# Designing a nanobody against a bacterial DUF3088 domain-containing protein

An arginine near the end of a helix places a long, positively charged side chain in a site otherwise rich in alanine, glycine and phenylalanine. This site belongs to the target, a bacterial DUF3088 domain-containing protein, and the binder is a nanobody. All structures and outcomes described here are computed from a model, so they are plausible predictions that no measurement has confirmed.

Target sequence: MAAKDRLFVLDIDYADPAFAPRRFYCKDSVTVEGLLALFPERAGHIELVRVPWPRPRAAVVEALGEANQNLPALAFAEGGFANDIEAVLAALHTRHGFPERHP

Starting nanobody: QVQLQESGGGLVQPGGSLRLSCAASGSDFSRALVGWYRQPPGKQREWVATIFGERAFTYADSVKGRFAISRDNAKNTVYLQMNDLKPEDTAVYYCNAVWLGEQSWGQGTQVTVSS

In silico complex, binder last:
Amino acid sequence: MAAKDRLFVLDIDYADPAFAPRRFYCKDSVTVEGLLALFPERAGHIELVRVPWPRPRAAVVEALGEANQNLPALAFAEGGFANDIEAVLAALHTRHGFPERHP
Amino acid sequence: QVQLQESGGGLVQPGGSLRLSCAASGSDFSRALVGWYRQPPGKQREWVATIFGERAFTYADSVKGRFAISRDNAKNTVYLQMNDLKPEDTAVYYCNAVWLGEQSWGQGTQVTVSS
Repeated sequence: MAAKDRLFVLDIDYADPAFAPRRFYCKDSVTVEGLLALFPERAGHIELVRVPWPRPRAAVVEALGEANQNLPALAFAEGGFANDIEAVLAALHTRHGFPERHP
Repeated sequence: QVQLQESGGGLVQPGGSLRLSCAASGSDFSRALVGWYRQPPGKQREWVATIFGERAFTYADSVKGRFAISRDNAKNTVYLQMNDLKPEDTAVYYCNAVWLGEQSWGQGTQVTVSS
């Protein structure tokens, strides 16, 4: 019943009309989802939300506001968020004990 | 266990400025994720700002452009510079630190913006 942190990621396989018919993945979204897959006990405290690439990203807008749609993003259970990759990785480490990215 | 103490609150006129401090003892504060939260009278606590590592910041939309969070690791202290204060900024301000899953909260400092 306690609220979990929510990790918003882009769907792995998406199209961008400017580059049709090519398909893409987001490197940063793959990185954080990989951490969740490799550390499932830590990941169990996080709700993973996969988001289609096109804007507006309704689930992200509802949680973080229209100006804050960059992904991946971690929304904290007590309020606040991180939505650049350095901040997201730092928050995963500090809040949930994931290893740090090797410098 | 990190122990946190907020200071710098007080009574201020609308348009004025205050600088809040969150001082840490007990553990190295430089790597903790630190946030400022506030609880207005009769309302639930709401997030204000977060500092990640040395440089990354996020802010609630209601304070963007008016508040600035910063960190001085030599003093084990995080600051919240509050400018252009408004009556709706009146609240008890709390500091929160997170390190390896453990959270610490300060006791709070009162900020009152009276017209």

Residues are numbered sequentially along each chain, without an antibody numbering scheme. Initially, the binder's framework residues Tyr37 and Trp47 cover the target from Glu78 to Phe81, while its three binding loops (CDR1, CDR2 and CDR3) reach the helix carrying Thr94 and Arg95. Each candidate is made from, and compared with, the best design so far, called the template.

## Isoleucine in place of Thr58

The binder's Thr58, in CDR2, rests against target Phe81 and hydrogen-bonds to its backbone. Isoleucine here is predicted to weaken binding. It still touches Phe81 but lacks a hydroxyl, and the lost hydrogen bond probably accounts for the cost. The starting design remains the template.

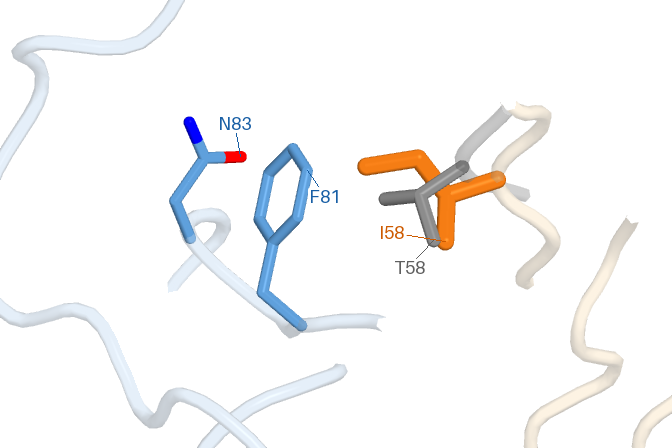
Isoleucine (orange) in place of Thr58 (gray), with target Phe81 and Asn83 in blue. Here and below, any dashes link polar atoms that lie close in one sampled model; a bond that most other predictions lack is treated as absent in the text.

## Glutamate in place of Leu33

Leu33, in CDR1, lies against target Phe76, Ala91, Thr94 and Arg95. The change to glutamate is predicted to strengthen binding, and this candidate becomes the template.

Glu33 keeps contact with Phe76, forms a salt bridge with Arg95 and hydrogen-bonds to Thr94. These polar bonds appear to outweigh the nearby negative charge of target Glu78. Elsewhere, binder Phe52 and Ala56 gain contact with target Ala91 and Ala87 respectively, and binder Asp61 hydrogen-bonds to target Asn68.

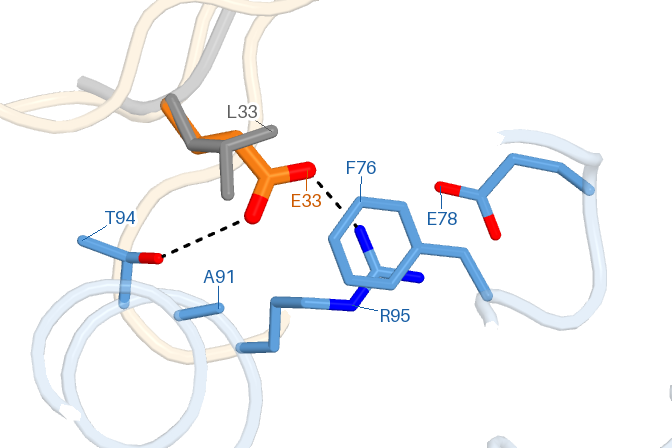
Glutamate in place of Leu33, among target Phe76, Glu78, Ala91, Thr94 and Arg95.

## Arginine in place of Gly101

In the template, Gly101 of CDR3 makes backbone hydrogen bonds with target Thr94 and Arg95. Arginine is predicted to be advantageous and is carried forward.

It retains the backbone bond to Arg95 and lays its side chain against target His45 and His96. Covering surface that glycine cannot reach likely compensates for several losses, including the salt bridge from binder Arg31 to target Glu100 and the hydrogen bond from binder Glu33 to Thr94.

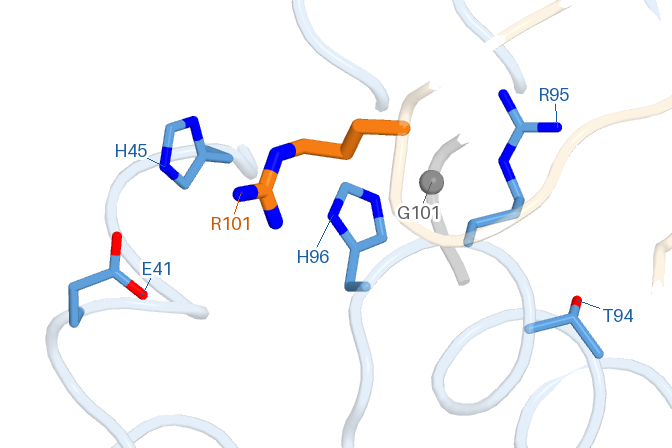
Arginine in place of Gly101, near target Glu41, His45, Thr94, Arg95 and His96.

## Valine in place of Ala56 and isoleucine in place of Thr58

Both changes fall in CDR2, where Ala56 touches target Ala87, and Thr58 now touches Ala82 while bonding to the Phe81 backbone. Together they are predicted to strengthen binding greatly, and both enter the template.

Val56 covers target Glu86 and Ala87, and Ile58 meets Phe76 and Ala82. Binder Glu33 regains its bond to Thr94 and binder Trp105 reaches Glu78, while binder Phe52 loses contact with Phe76, Ala82 and Ala87. The larger aliphatic side chains plausibly fit this mostly nonpolar patch better. Isoleucine alone was unfavorable on an earlier template and valine is never introduced alone, so the gain cannot be assigned to either.

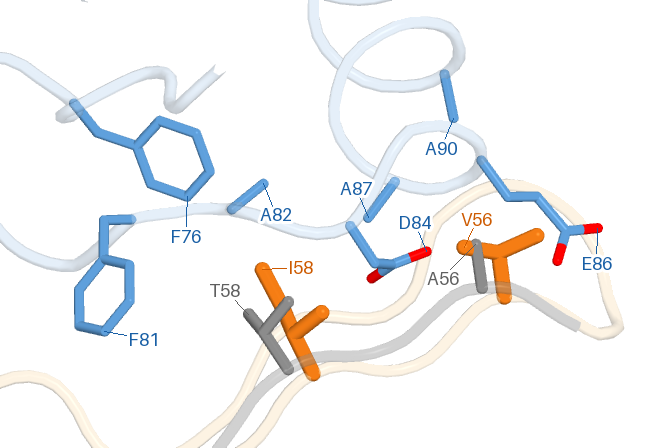
Valine in place of Ala56 and isoleucine in place of Thr58, with target Phe76, Phe81, Ala82, Glu86 and Ala87.

## Lysine in place of Arg31

Arg31 of CDR1 now only grazes target Thr94. With lysine, predicted binding is essentially unchanged, and the template stands. Lysine is equally peripheral, which probably explains the indifference.

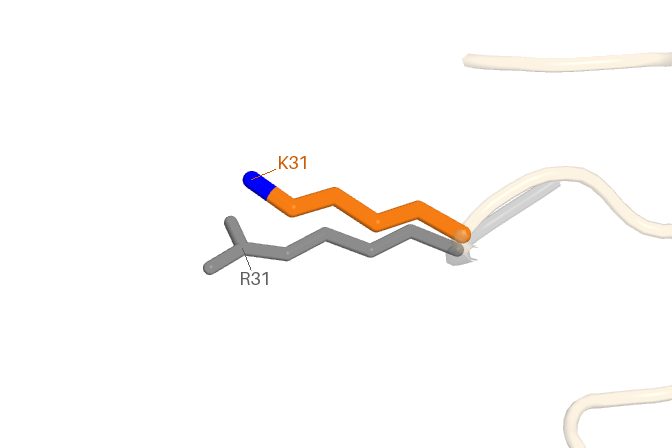
Lysine in place of Arg31, with no target residue near enough to draw.

## Isoleucine in place of Glu33

The binder's Glu33 hydrogen-bonds to target Thr94 and pairs with Arg95. Isoleucine is predicted to be severely damaging and is not kept. The model cannot place this candidate reliably, so there are no contacts to interpret. Loss of both polar bonds is a possible cause, perhaps compounded by a rigid, branched shape.

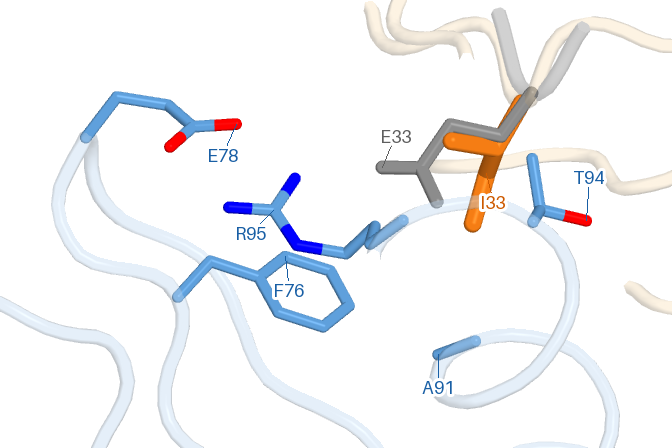
Isoleucine in place of Glu33, shown with target Phe76, Glu78, Thr94 and Arg95.

## Serine in place of Arg31

This change removes both length and charge from binder Arg31, at the fringe of target Thr94. It is predicted to be tolerated, without gain, so arginine stays. Serine scarcely reaches Thr94 either, suggesting that positive charge contributes little here.

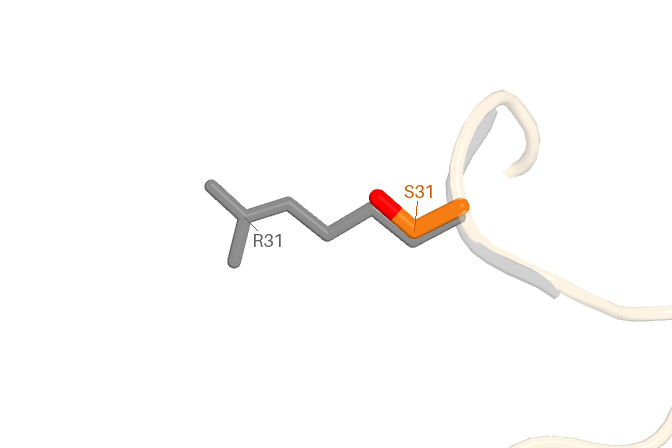
Serine in place of Arg31, with no target residue within drawing range.

## Tyrosine in place of Arg101

The binder's Arg101 lies against target His45 and His96 and bonds to the Arg95 backbone. Tyrosine leaves predicted binding about level and is not adopted. Its ring meets both histidines, and a hydrogen bond to His96 replaces the backbone bond. Covering the histidines therefore seems to matter more than carrying a charge.

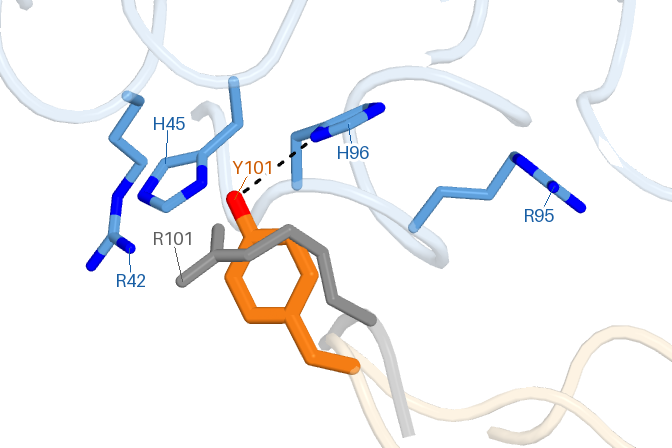
Tyrosine in place of Arg101, beside target Arg42, His45, Arg95 and His96.

## Lysine in place of Arg31 and isoleucine in place of Val56

In the binder, Arg31 brushes target Thr94, and Val56 sits on Glu86 and Ala87. The paired changes are predicted to be neutral, leaving the template as it is. Both new residues reproduce the old contacts, so the extra carbon at position 56 apparently adds little.

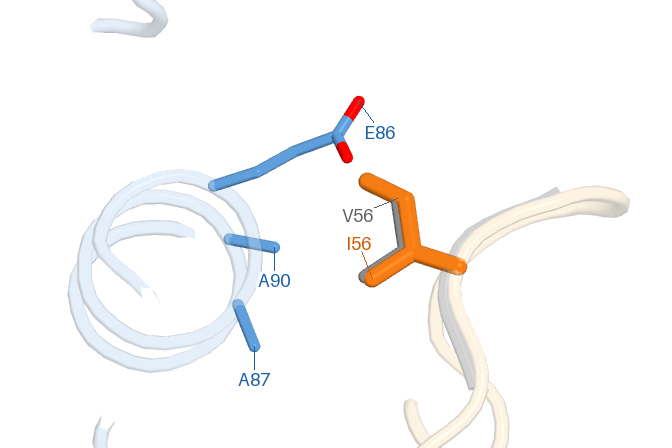
Isoleucine in place of Val56, with target Glu86, Ala87 and Ala90.

## Leucine in place of Val56

Leucine branches farther from the backbone than binder Val56, which touches target Glu86 and Ala87. The change is predicted neither to strengthen nor to weaken binding, and valine is retained. Leucine contacts only Glu86, suggesting some latitude in how an aliphatic group sits on this helix.

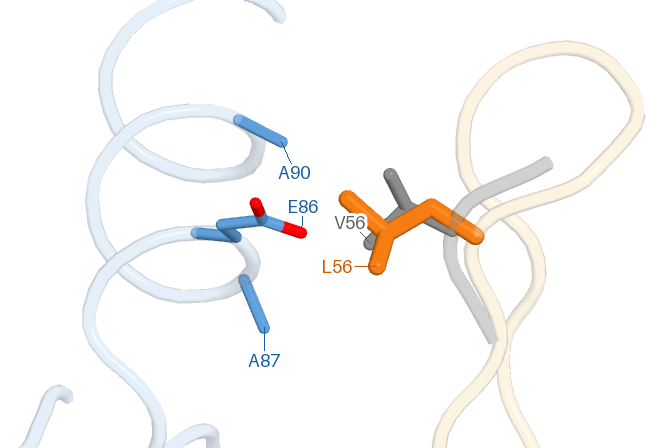
Leucine in place of Val56, alongside target Glu86, Ala87 and Ala90.

## Histidine in place of Phe52

Phe52 of CDR2 covers target Ala90 and Ala91. Histidine is predicted to weaken binding sharply, so the template keeps phenylalanine.

His52 still touches both alanines and adds a hydrogen bond to target Thr94, but binder Glu33 loses its hold on that threonine. Binder Val56 also shifts from Glu86 to Ala90, and Ile58 gains Ala87. A polar ring may be costly to bury against methyl groups, and it may compete with Glu33 for Thr94.

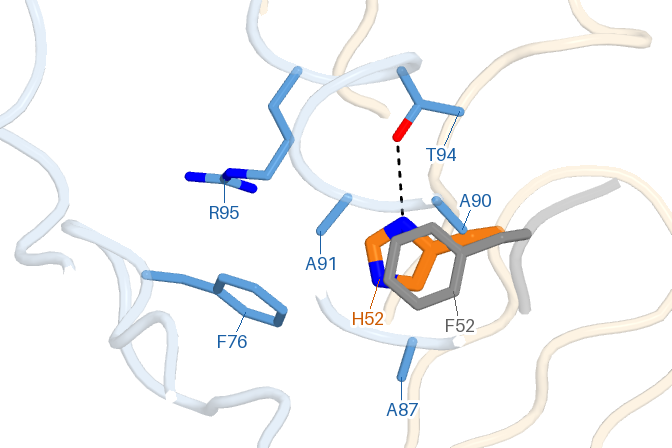
Histidine in place of Phe52, with target Phe76, Ala87, Ala90, Ala91 and Thr94.

## Serine in place of Thr50

Thr50, in CDR2, makes only glancing contact with target Phe76. Serine is predicted to make no appreciable difference and is not carried forward. Its contact is just as marginal, so the missing methyl group probably does little at the interface.

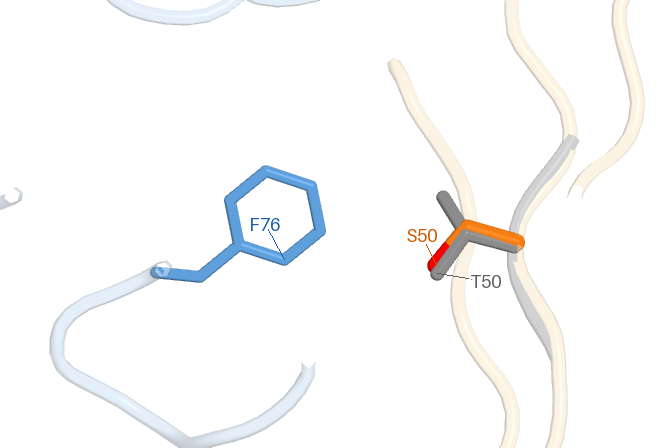
Serine in place of Thr50, near target Phe76.

## Glutamine in place of Glu33

Glutamine offers the shape of binder Glu33 without the charge, at a position that engages target Thr94 and Arg95 close to Glu78. The change is predicted to be tolerated but no better, and glutamate remains.

Gln33 lies against Arg95 and hydrogen-bonds to it, while binder Gln103 gains packing with Glu78. The salt bridge thus appears dispensable, perhaps because a neutral bond and relief from Glu78 repulsion offset the lost contacts.

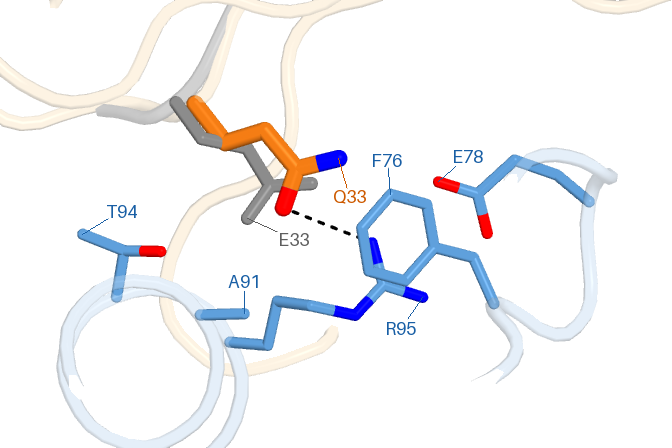
Glutamine in place of Glu33, among target Phe76, Glu78, Thr94 and Arg95.

## Histidine in place of Glu33

This candidate puts a ring where binder Glu33 bonds to target Thr94 and Arg95. Binding is predicted to weaken, and the change is dropped. His33 touches Phe76 and hydrogen-bonds to Arg95, and binder Phe52 regains Phe76, but binder Gln103 loses its bond to Glu78. A bond to Arg95 seems insufficient by itself, possibly because the ring fits less easily than a flexible chain.

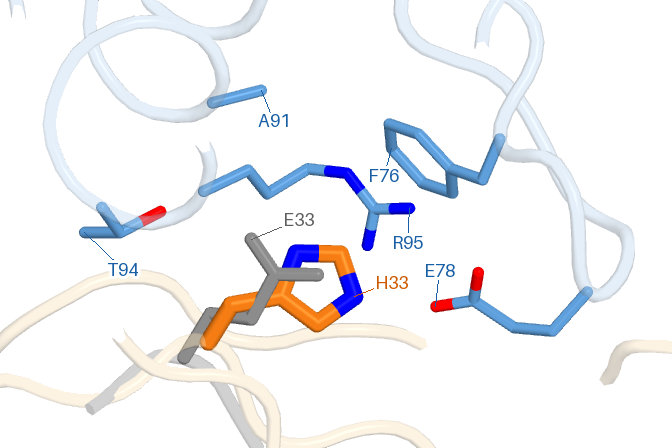
Histidine in place of Glu33, with target Phe76, Glu78, Thr94 and Arg95.

## Threonine in place of Arg31

Here a short, branched side chain replaces binder Arg31, which hardly reaches target Thr94. Predicted binding holds steady, and the template is unaltered. Threonine is similarly remote, supporting the view that this position now lies outside the working interface.

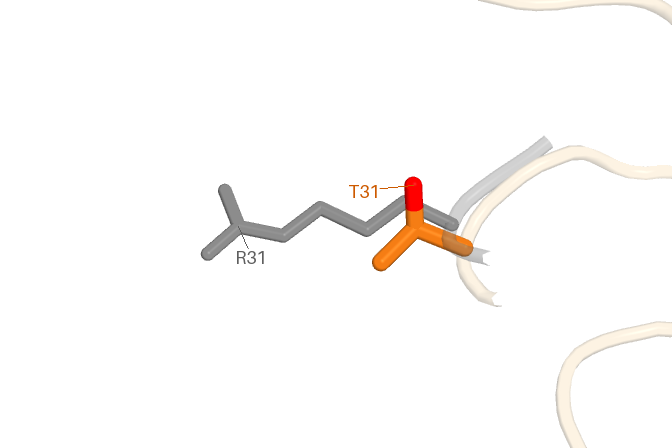
Threonine in place of Arg31, with no target residue close enough to show.

## Arginine in place of Phe52 and asparagine in place of Leu100

The binder's Phe52 rests on target Ala90 and Ala91, while Leu100 of CDR3 makes a backbone hydrogen bond with Thr94. The combination is predicted to be highly damaging, and neither change is kept. No dependable arrangement of the complex emerges to explain why. A charge facing the alanines would be consistent with the poor result for histidine at position 52, but the asparagine may also contribute.

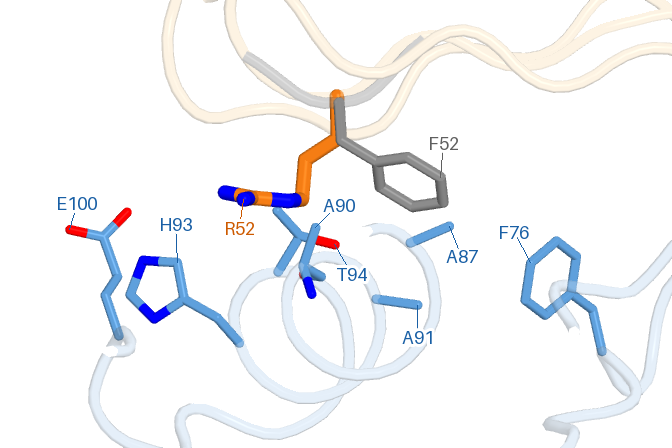
Arginine in place of Phe52, overlaid on the earlier design's pose, with target Ala87, Ala90, Ala91, His93 and Thr94.

## The resulting design and what the target favors

The best design overall has glutamate in place of Leu33, valine in place of Ala56, isoleucine in place of Thr58 and arginine in place of Gly101. It is predicted to bind far more strongly than the starting nanobody, and its interface is modelled with confidence.

Final nanobody: QVQLQESGGGLVQPGGSLRLSCAASGSDFSRAEVGWYRQPPGKQREWVATIFGERVFIYADSVKGRFAISRDNAKNTVYLQMNDLKPEDTAVYYCNAVWLREQSWGQGTQVTVSS

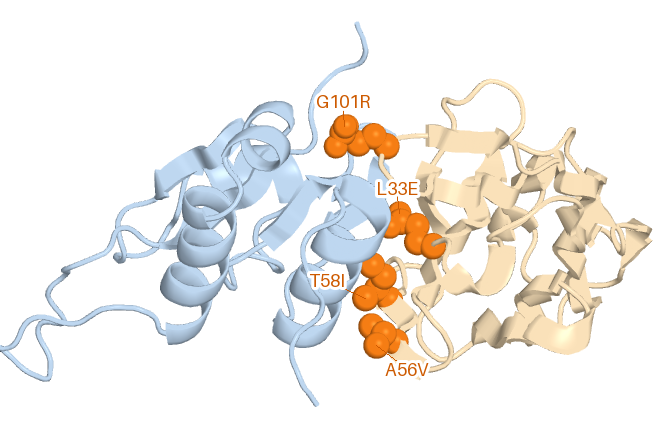
The final complex, with the target pale blue, the binder pale orange and the side chains that differ from the start as orange spheres.

The predictions favor a flexible polar side chain, glutamate or glutamine, at binder position 33 to engage target Arg95. Beside it they favor nonpolar coverage: phenylalanine at 52 over Ala90 and Ala91, and valine, isoleucine or leucine at 56 near Glu86, together with isoleucine at 58 against Phe76 and Ala82. At 101 they favor a large residue, arginine or tyrosine, that reaches His45 and His96.

Binder Tyr37, Trp47, Gln103 and Trp105 cover target Glu78 to Phe81, and binder residues 98 to 100 meet Thr94 and Arg95, although none is varied alone. Positions 31 and 50 offer no predicted gain from the changes tried. The predictions argue against isoleucine or histidine at 33, against histidine and probably other polar residues at 52, and against giving up the hydrogen bond at 58 without new packing in return.